The target is a UPF0033 domain-containing protein from Alphaproteobacteria.

Target sequence: MGDAPENAVGEECGPEVLLDVMGQKCPIPVLRAKKRLERLEPGRLVRIFTTDPVSRIDIPHFCAEAGHELVETRDRGTWVEFLIRRGSEISQTD

Starting nanobody, numbered sequentially rather than by an antibody scheme: EVQLLESGGGEVQPGGSLRLSCAASGFTISSYPTSWYRQAPGKQREWVSVIMMSGGTLYAESVKGRFTISRDNAKNTLYLQMSSLRAEDTAVYYCAKDSYSAAIKPPIYWGQGTLVTVKP

Modelled complex:
């Protein structure tokens, strides 16, 4: 059994914040994701669009370290999308 | 409501050119990634190109260098300039917008399609 296809994730209000970092290379995609997420309330969603292959390692690591939820990874071949839910209180003021 | 209406398809000789248009309503075209897809007879729909919010563009390898995606924000219209057309480009072309909604499995909005036929 075990095939409830998925737990419905992303039941938060409002549209996703879309962050286009295509063409940018490490460390810029993670830094831009970090800055955008710090400005949002917990629970908000950011979808980041990246072409840097290092992002496949750096983004999940950043989410785990910072306490954000990596809700979805959508691999489009030429680019990857990461959907990140802003965690609760992770850091202090900027 | 989101609507997408493609036009500009037709018959063309190999090596020829066509420009497809997609008039969008119900959303601001520059606020979302918008794409072209195509579906040849008997085949699955395949991605062709996307233009991002920043204006960045990406293309499938099979069309890179021959097709150019663009948009006119004042007309809320997406374009695909196709050149050096080949028989394998024959397909119904669709423009598409992902909803990117917080509601989980958001649908992709599709137009009705416009047929491009490349004939010898």
């Amino acid at each position: 059994m075990g095939d409830a296809p998925e737990n419905a994730v992303g039941e938060e209000c409002g549209p996703e914040v879309l962050l286009d970092v295509m063409g940018q290379k490490c460390p810029i995609p993670v830094l831009r994701a970090k800055k955008r997420l710090e400005r949002l309330e917990p629970g908000r969603l950011v979808r980041i669009f990246t072409t840097d292959p290092v992002s496949r390692i750096d983004i999940p690591h950043f989410c785990a370290e910072a306490g954000h939820e990596l809700v979805e990874t959508r691999d489009r071949g030429t680019w990857v999308e990461f959907l990140i839910r802003r965690g609760s209180e992770i850091s202090q003021t900027d | 409501e989101v609507q997408l209406l493609e036009s500009g398809g037709g018959e063309v000789q190999p090596g020829g050119s066509l420009r497809l248009s997609c008039a969008a309503s119900g959303f601001t075209i520059s606020s979302y990634p918008t794409s072209w897809y195509r579906q040849a007879p008997g085949k699955q729909r395949e991605w062709v190109s996307v233009i991002m919010m920043s204006g960045g563009t990406l293309y499938a390898e099979s069309v890179k260098g021959r097709f150019t995606i663009s948009r006119d924000n004042a007309k809320n219209t997406l374009y695909l300039q196709m050149s050096s057309l080949r028989a394998e480009d024959t397909a119904v072309y669709y423009c598409a917008k992902d909803s990117y909604s917080a509601a989980i499995k958001p649908p992709i909005y599709w137009g009705q399609g416009t047929l491009v036929t490349v004939k010898p």

All structures and outcomes here are computed rather than measured, and real binding may differ.

## Trial 1: positions 98 and 103

Q: In the binder's CDR3 loop, Asp98 forms salt bridges with target Arg74 and Arg76, while Ala103 grazes target Gly10. What does p.Asp98Glu/p.Ala103Arg do?

A: Predicted binding is weaker, so the starting design stays. No reliable pose emerges. Glutamate keeps the charge, but its extra length may fit poorly.

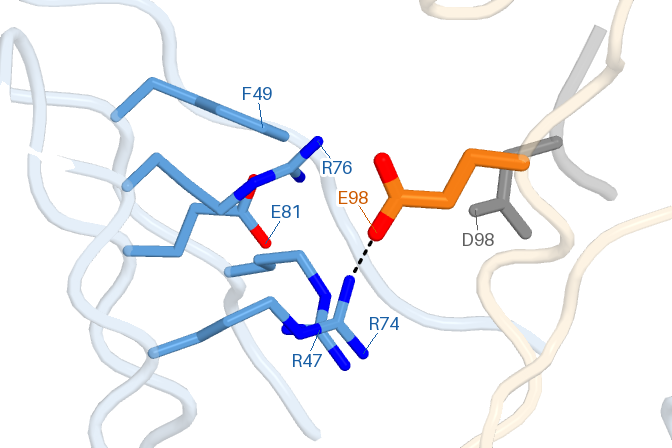
The p.Asp98Glu change, old side chain gray and new orange, with target residues including Arg74, Arg76 and Glu81 in blue. These views use one predicted model apiece and draw its polar contacts as dashes; the text follows the consensus of the predictions, so the two can differ.

## Trial 2: positions 33 and 104

Q: Pro33 in CDR1 rests on target Phe49, and Ile104 in CDR3 has no steady partner. How does p.Pro33Val/p.Ile104Gly fare?

A: It underperforms in silico and is dropped. Its placement is uncertain, but losing proline and adding glycine could each loosen a loop.

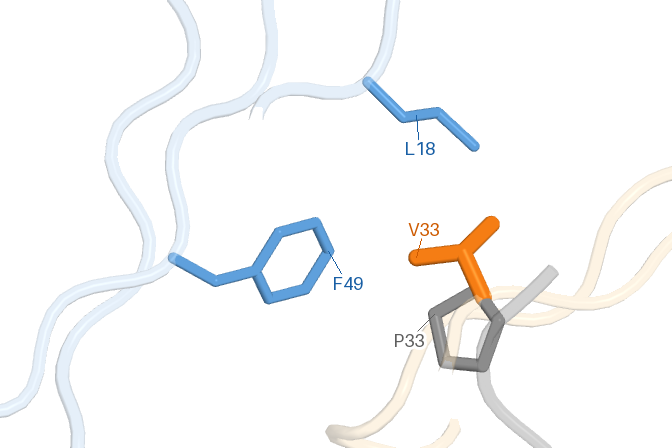
Binder p.Pro33Val beside target Leu18 and Phe49.

## Trial 3: positions 32 and 52

Q: Tyr32 in CDR1 touches target Leu18, and Met52 in CDR2 lies against target Met22 and Phe49. What follows from p.Tyr32Leu/p.Met52Trp?

A: Computed binding goes down, and neither change is kept. The new contacts are unresolved, though tryptophan may be too bulky here.

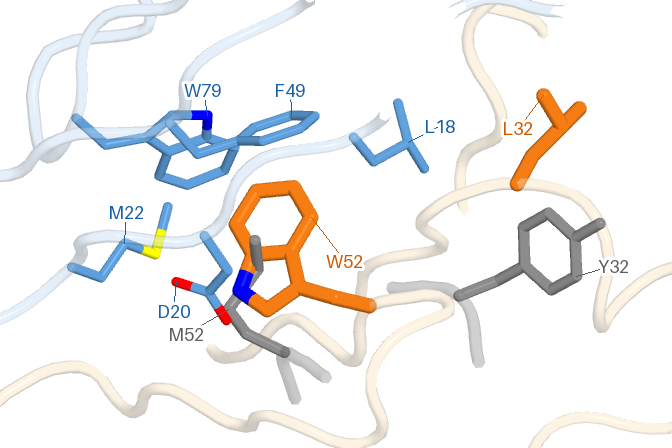
Binder p.Tyr32Leu/p.Met52Trp with target Leu18, Asp20, Met22, Phe49 and Trp79.

## Trial 4: position 56

Q: Gly56 in CDR2 makes no lasting contact with the target. What is the effect of p.Gly56Tyr?

A: The modelled interaction gets stronger, making this the best design so far. Tyr56 lies against target Met22 and Gly23, and the binder's Met53 backbone gains a hydrogen bond to target Asp20. The ring probably covers loop surface that glycine leaves exposed.

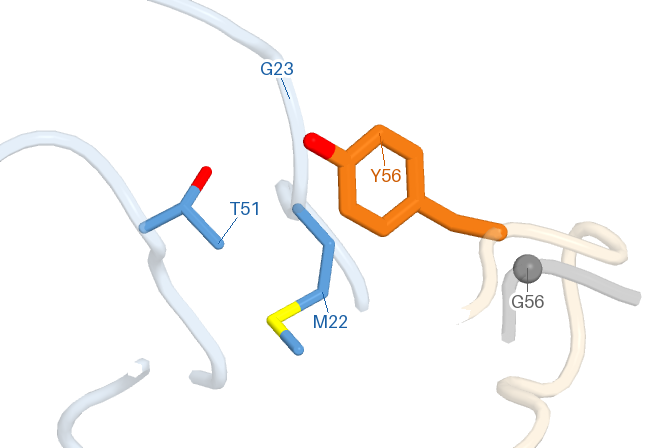
Binder p.Gly56Tyr beside target Met22, Gly23 and Thr51.

## Trial 5: positions 56 and 100

Q: Binder Tyr56 covers target Met22 and Gly23, while Tyr100 in CDR3 meets target Leu18, Arg47 and Phe49. How does p.Tyr56Arg/p.Tyr100Thr compare?

A: Predicted binding is much weaker, so both tyrosines stay. The variant cannot be placed reliably. Removing two aromatic rings plausibly costs packing in both loops.

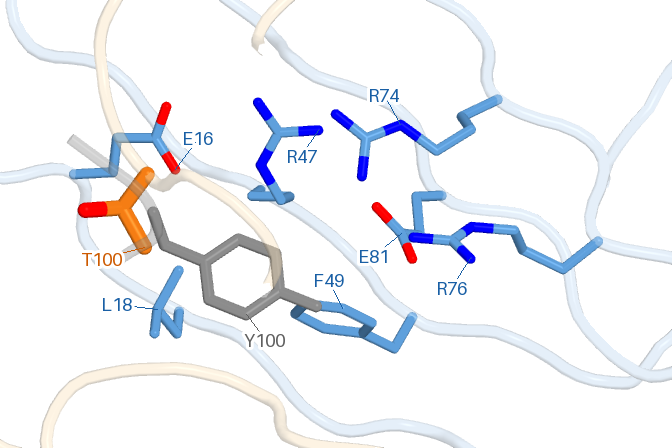
Binder p.Tyr100Thr among target residues including Leu18, Arg47 and Phe49.

## Trial 6: positions 33 and 52

Q: Binder Pro33 touches target Phe49, and binder Met52 now contacts target Asp20, Met22 and Phe49. What happens with p.Pro33Leu/p.Met52Ser?

A: The pair outperforms the best design so far in silico and is carried forward. In a shifted pose, Leu33 reaches target Met22, Phe49 and Trp79, Ser52 hydrogen-bonds to target Asp20, and the binder's framework Trp47 picks up target Thr78. A small hydroxyl may suit the aspartate, but either change could be responsible.

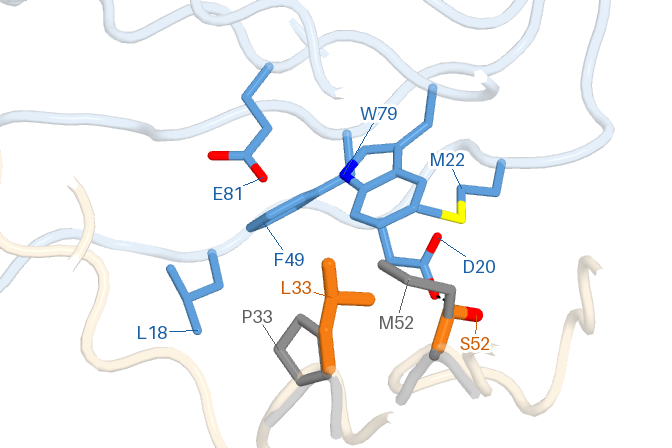
Binder p.Pro33Leu/p.Met52Ser with target Asp20, Met22, Phe49 and Trp79.

## Trial 7: positions 53 and 54

Q: In CDR2, Met53 lies against target Asp20 and Phe49. Its backbone hydrogen-bonds to that aspartate, as do the backbone and side chain of binder Ser54. What does p.Met53Arg/p.Ser54Asn do?

A: Computed binding goes down sharply, and the pair is discarded. The pose moves, although both backbone bonds survive. Arg53 touches target Leu18 and Asp20 and bonds to the Leu18 backbone, while Asn54 bonds to the Asp20 backbone. These contacts apparently cannot replace methionine on the aromatic ring and serine on the carboxylate.

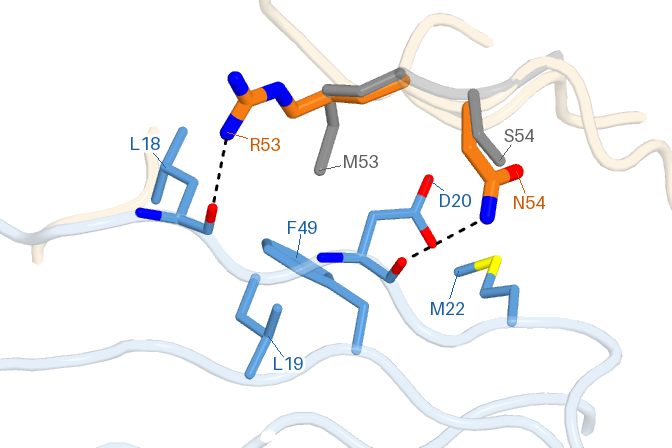
Binder p.Met53Arg/p.Ser54Asn near target Leu18, Asp20 and Phe49.

## Trial 8: positions 52 and 102

Q: Binder Ser52 hydrogen-bonds to target Asp20, and Ala102 in CDR3 just brushes target Glu16. How does p.Ser52Phe/p.Ala102Arg fare?

A: The predicted effect is strongly negative, and neither change is kept. There is no dependable pose, but phenylalanine cannot make serine's hydrogen bond and may crowd the site.

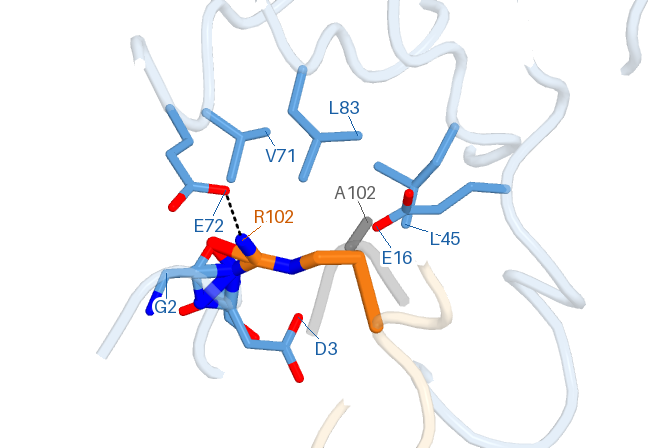
Binder p.Ala102Arg with target residues including Glu16, Leu45 and Glu72.

## Trial 9: positions 52 and 53

Q: Binder Ser52 and Met53 both engage target Asp20, and Met53 also meets target Phe49. What comes of placing positive charges there with p.Ser52Arg/p.Met53Lys?

A: The modelled interaction gets much weaker, so the pair is dropped. The binder's position is uncertain. Close fit around the aspartate may matter more than opposite charge.

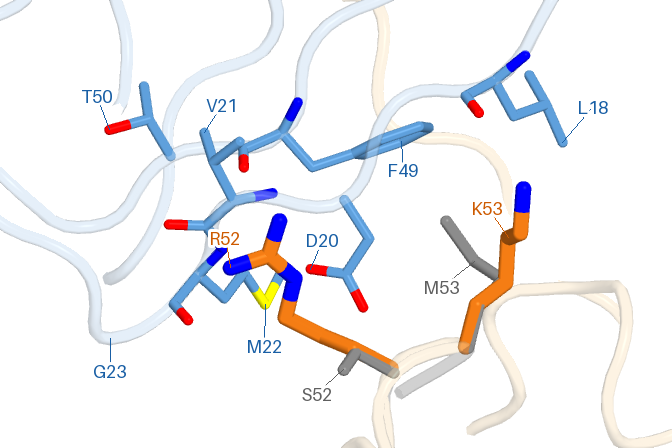
The p.Ser52Arg/p.Met53Lys variant laid onto the earlier design's pose, with target Asp20, Met22 and Phe49.

## Trial 10: positions 33 and 50

Q: Binder Leu33 contacts target Met22, Phe49 and Trp79, and Val50 in CDR2 leans on the same tryptophan. What about p.Leu33Arg/p.Val50Tyr?

A: It underperforms badly in silico and is set aside. No trustworthy pose results. A charge and a larger ring are probably hard to accommodate on this nonpolar patch.

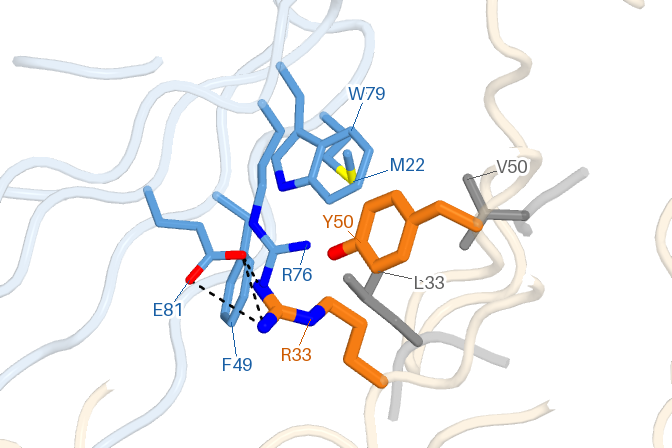
Binder p.Leu33Arg/p.Val50Tyr beside target Met22, Phe49, Arg76 and Trp79.

## Trial 11: positions 33 and 106

Q: Binder Leu33 still touches target Met22, Phe49 and Trp79, while Pro106 in CDR3 rests on target Arg74. What does p.Leu33Pro/p.Pro106Ser do?

A: Computed binding goes up, and both changes are carried forward. Pro33 touches only target Phe49, and Ser106 has no steady partner. However, the pose shifts: binder Ser101 gains hydrogen bonds to target Glu16 and Arg47, and binder Ile104 settles against that glutamate. Removing Pro106 may let CDR3 rearrange, though neither change is tested alone.

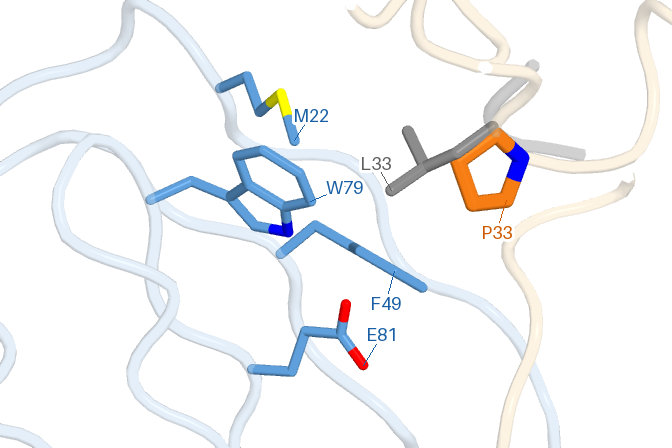
Binder p.Leu33Pro with target Met22, Phe49, Trp79 and Glu81.

## Trial 12: positions 52 and 98

Q: Binder Ser52 bonds to target Asp20 and touches target Met22, while binder Asp98 forms a salt bridge with target Arg76. How does p.Ser52Met/p.Asp98Phe compare?

A: Predicted binding is far weaker, so the best design so far stands. In an altered pose, Met52 meets target Met22 and Phe49, and Phe98 meets target Trp79. The binder's framework Tyr37 also loses its hydrogen bond to target Arg76. Added nonpolar contact seems a poor trade for the polar pairings.

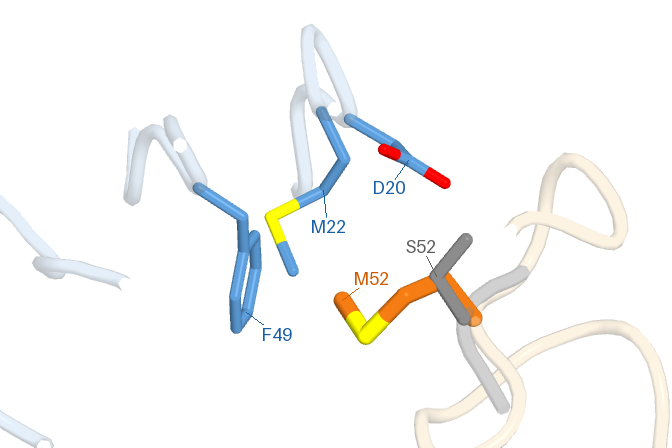
Binder p.Ser52Met beside target Asp20, Met22 and Phe49.

## Trial 13: positions 58 and 98

Q: Leu58 in CDR2 nestles among target Met22, Thr51, Thr78 and Trp79, and binder Asp98 pairs with target Arg76. What follows from p.Leu58Phe/p.Asp98Glu?

A: The predicted effect is strongly negative, and both changes are dropped. Without a reliable pose the cause is unclear, though either larger side chain could disturb a close fit.

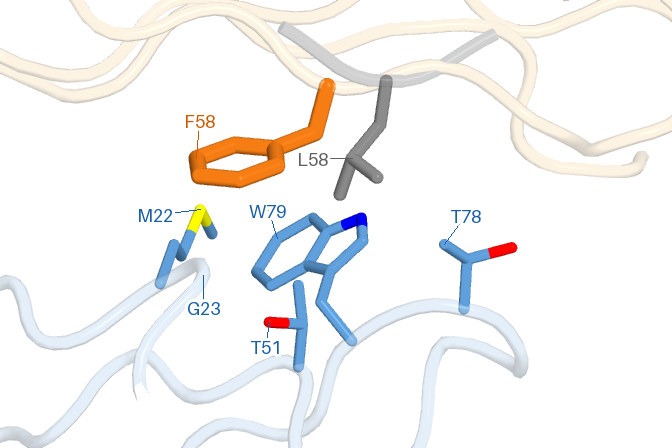
Binder p.Leu58Phe among target Met22, Thr51, Thr78 and Trp79.

## Trial 14: positions 56 and 102

Q: Binder Tyr56 lies on target Met22 and Gly23, and binder Ala102 now grazes target Glu72. What happens with p.Tyr56His/p.Ala102Glu?

A: Computed binding is about the same, and the best design so far is retained. His56 keeps the contact with target Met22, while the backbones of binder Glu102 and Ala103 bond to target Glu72. Another ring may serve at position 56, or small gains and losses may cancel.

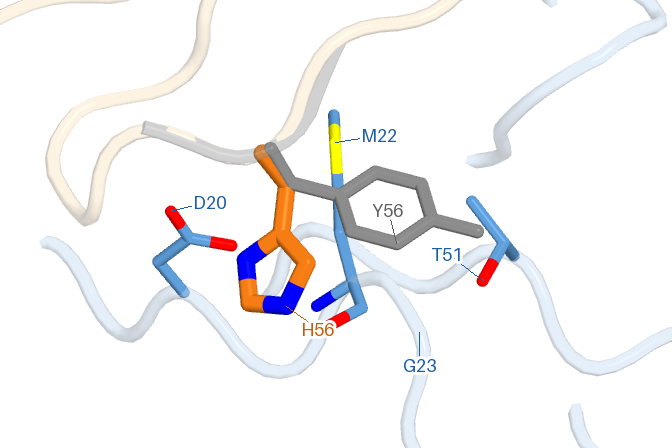
Binder p.Tyr56His near target Asp20, Met22, Gly23 and Thr51.

## Trial 15: positions 100 and 104

Q: Binder Tyr100 now rests on target Arg74, and binder Ile104 on target Glu16. How does p.Tyr100Gln/p.Ile104Asn fare?

A: The modelled interaction gets far weaker, and the pair is discarded. As the binder moves, Gln100 hydrogen-bonds to target Arg74 and, through its backbone, to target Arg47. Asn104 finds no stable partner, and binder Ser101 loses target Glu16. The larger, less polar side chains may help seat CDR3.

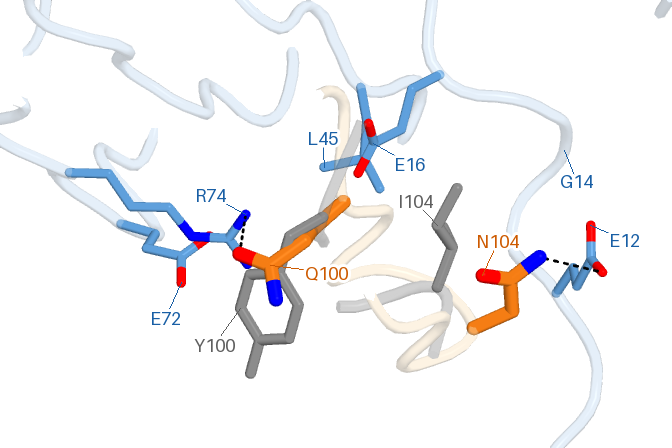
Binder p.Tyr100Gln/p.Ile104Asn with target Glu16, Leu45, Glu72 and Arg74.

## Trial 16: positions 98 and 101

Q: Binder Asp98 pairs with target Arg76, and binder Ser101 bonds to target Glu16 and Arg47. What is the effect of p.Asp98Gln/p.Ser101Val?

A: Computed binding goes down steeply, so neither change stays. In the shifted complex, Gln98 offers target Arg76 only a neutral hydrogen bond, and Val101 merely brushes target Glu16. Losing both charge and hydroxyl probably undoes CDR3's polar network.

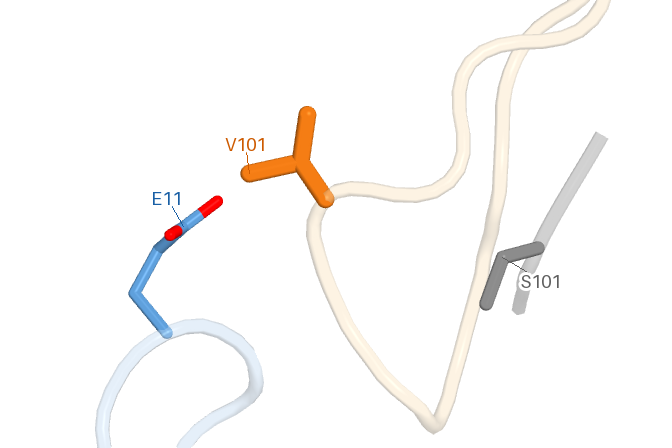
Binder p.Ser101Val with target Glu11, the old binder laid onto the new pose.

## Trial 17: positions 52 and 102

Q: Binder Ser52 contacts target Asp20 and Met22, while binder Ala102 lightly touches target Glu72. What does p.Ser52Tyr/p.Ala102His do?

A: It underperforms by a wide margin in silico and is dropped. Its contacts cannot be assigned with confidence. Tyrosine has a hydroxyl, but likely holds it too far out to stand in for serine.

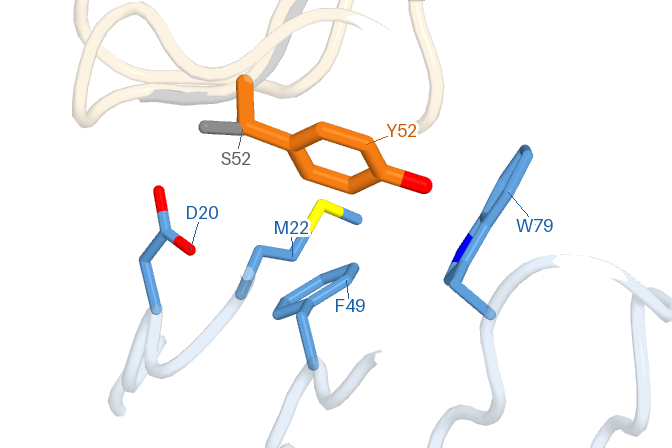
Binder p.Ser52Tyr, the variant laid onto the earlier design's pose, with target Asp20, Met22, Phe49 and Trp79.

## Trial 18: positions 32 and 104

Q: Binder Tyr32 leans on target Leu18, and binder Ile104 on target Glu16. What comes of p.Tyr32Ser/p.Ile104Gly?

A: Predicted binding is much weaker, and the pair is set aside. Neither new residue holds a steady contact. The pose changes, binder Ser101 loses its hydrogen bonds, and binder Asp98 approaches the like-charged target Glu81. The removed side chains may brace the binder's orientation.

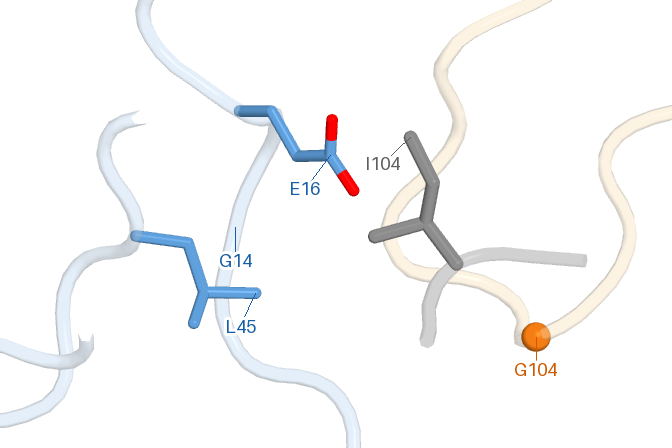
Binder p.Ile104Gly beside target Gly14, Glu16 and Leu45.

## Trial 19: positions 58 and 98

Q: Binder Leu58 touches target Met22, Thr51, Thr78 and Trp79, and binder Asp98 pairs with target Arg76. How does p.Leu58Ile/p.Asp98Glu compare?

A: The predicted effect is strongly negative, and neither change is kept. In a shifted pose, Ile58 misses target Thr51, while Glu98 bridges target Arg74 and Arg76 but sits near target Glu81. Binder Tyr37 and Ser101 each lose a hydrogen bond. Repulsion and altered shape may outweigh the added salt bridge.

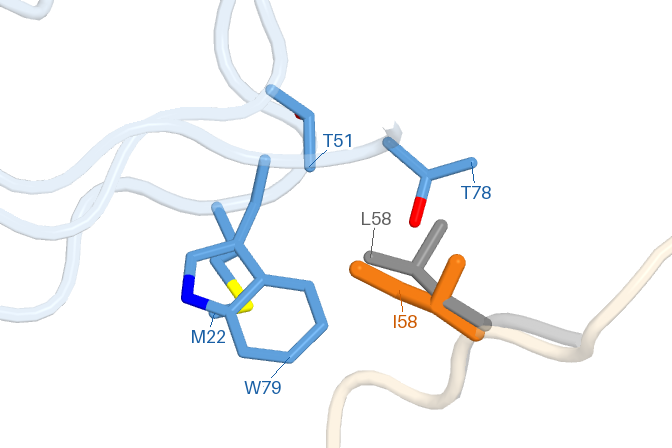
Binder p.Leu58Ile among target Met22, Thr51, Thr78 and Trp79.

## The overall best design

The design from trial 11 ranks highest, with far stronger predicted binding than the start and a confidently modelled interface. It carries p.Met52Ser/p.Gly56Tyr/p.Pro106Ser, position 33 having returned to proline.

Final sequence: EVQLLESGGGEVQPGGSLRLSCAASGFTISSYPTSWYRQAPGKQREWVSVISMSGYTLYAESVKGRFTISRDNAKNTLYLQMSSLRAEDTAVYYCAKDSYSAAIKSPIYWGQGTLVTVKP

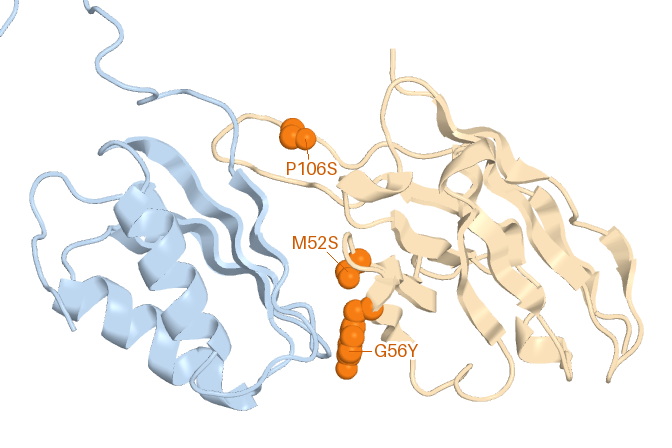
The whole final complex, target pale blue and binder pale orange, with side chains that differ from the start as orange spheres.

## What this target wants

The predictions favor small hydroxyl side chains at binder positions 52 and 54, which join the CDR2 backbone in hydrogen-bonding to target Asp20. Around them, they favor nonpolar or aromatic cover: binder Tyr32 on target Leu18, binder Pro33 and Met53 on target Phe49, and binder Trp47, Val50 and Leu58 on target Trp79. A ring at binder position 56 adds contact with target Met22. Only that tyrosine is tested alone, so the other preferences are inferred from paired changes and modelled contacts.

In CDR3, the predictions favor a short acid at 98, which shares target Arg76 with binder Tyr37. They also favor tyrosine at 100 against target Arg74, serine at 101 bonding to target Glu16 and Arg47, and isoleucine at 104 against that glutamate. Serine at 106 may help indirectly.

They disfavor bulk at binder position 52, positive charges at 33, 52 or 53, and trimming the side chains at 32, 100 or 104. Even conservative changes call for care, since every variant that replaces binder Leu58 or Asp98 has weaker predicted binding.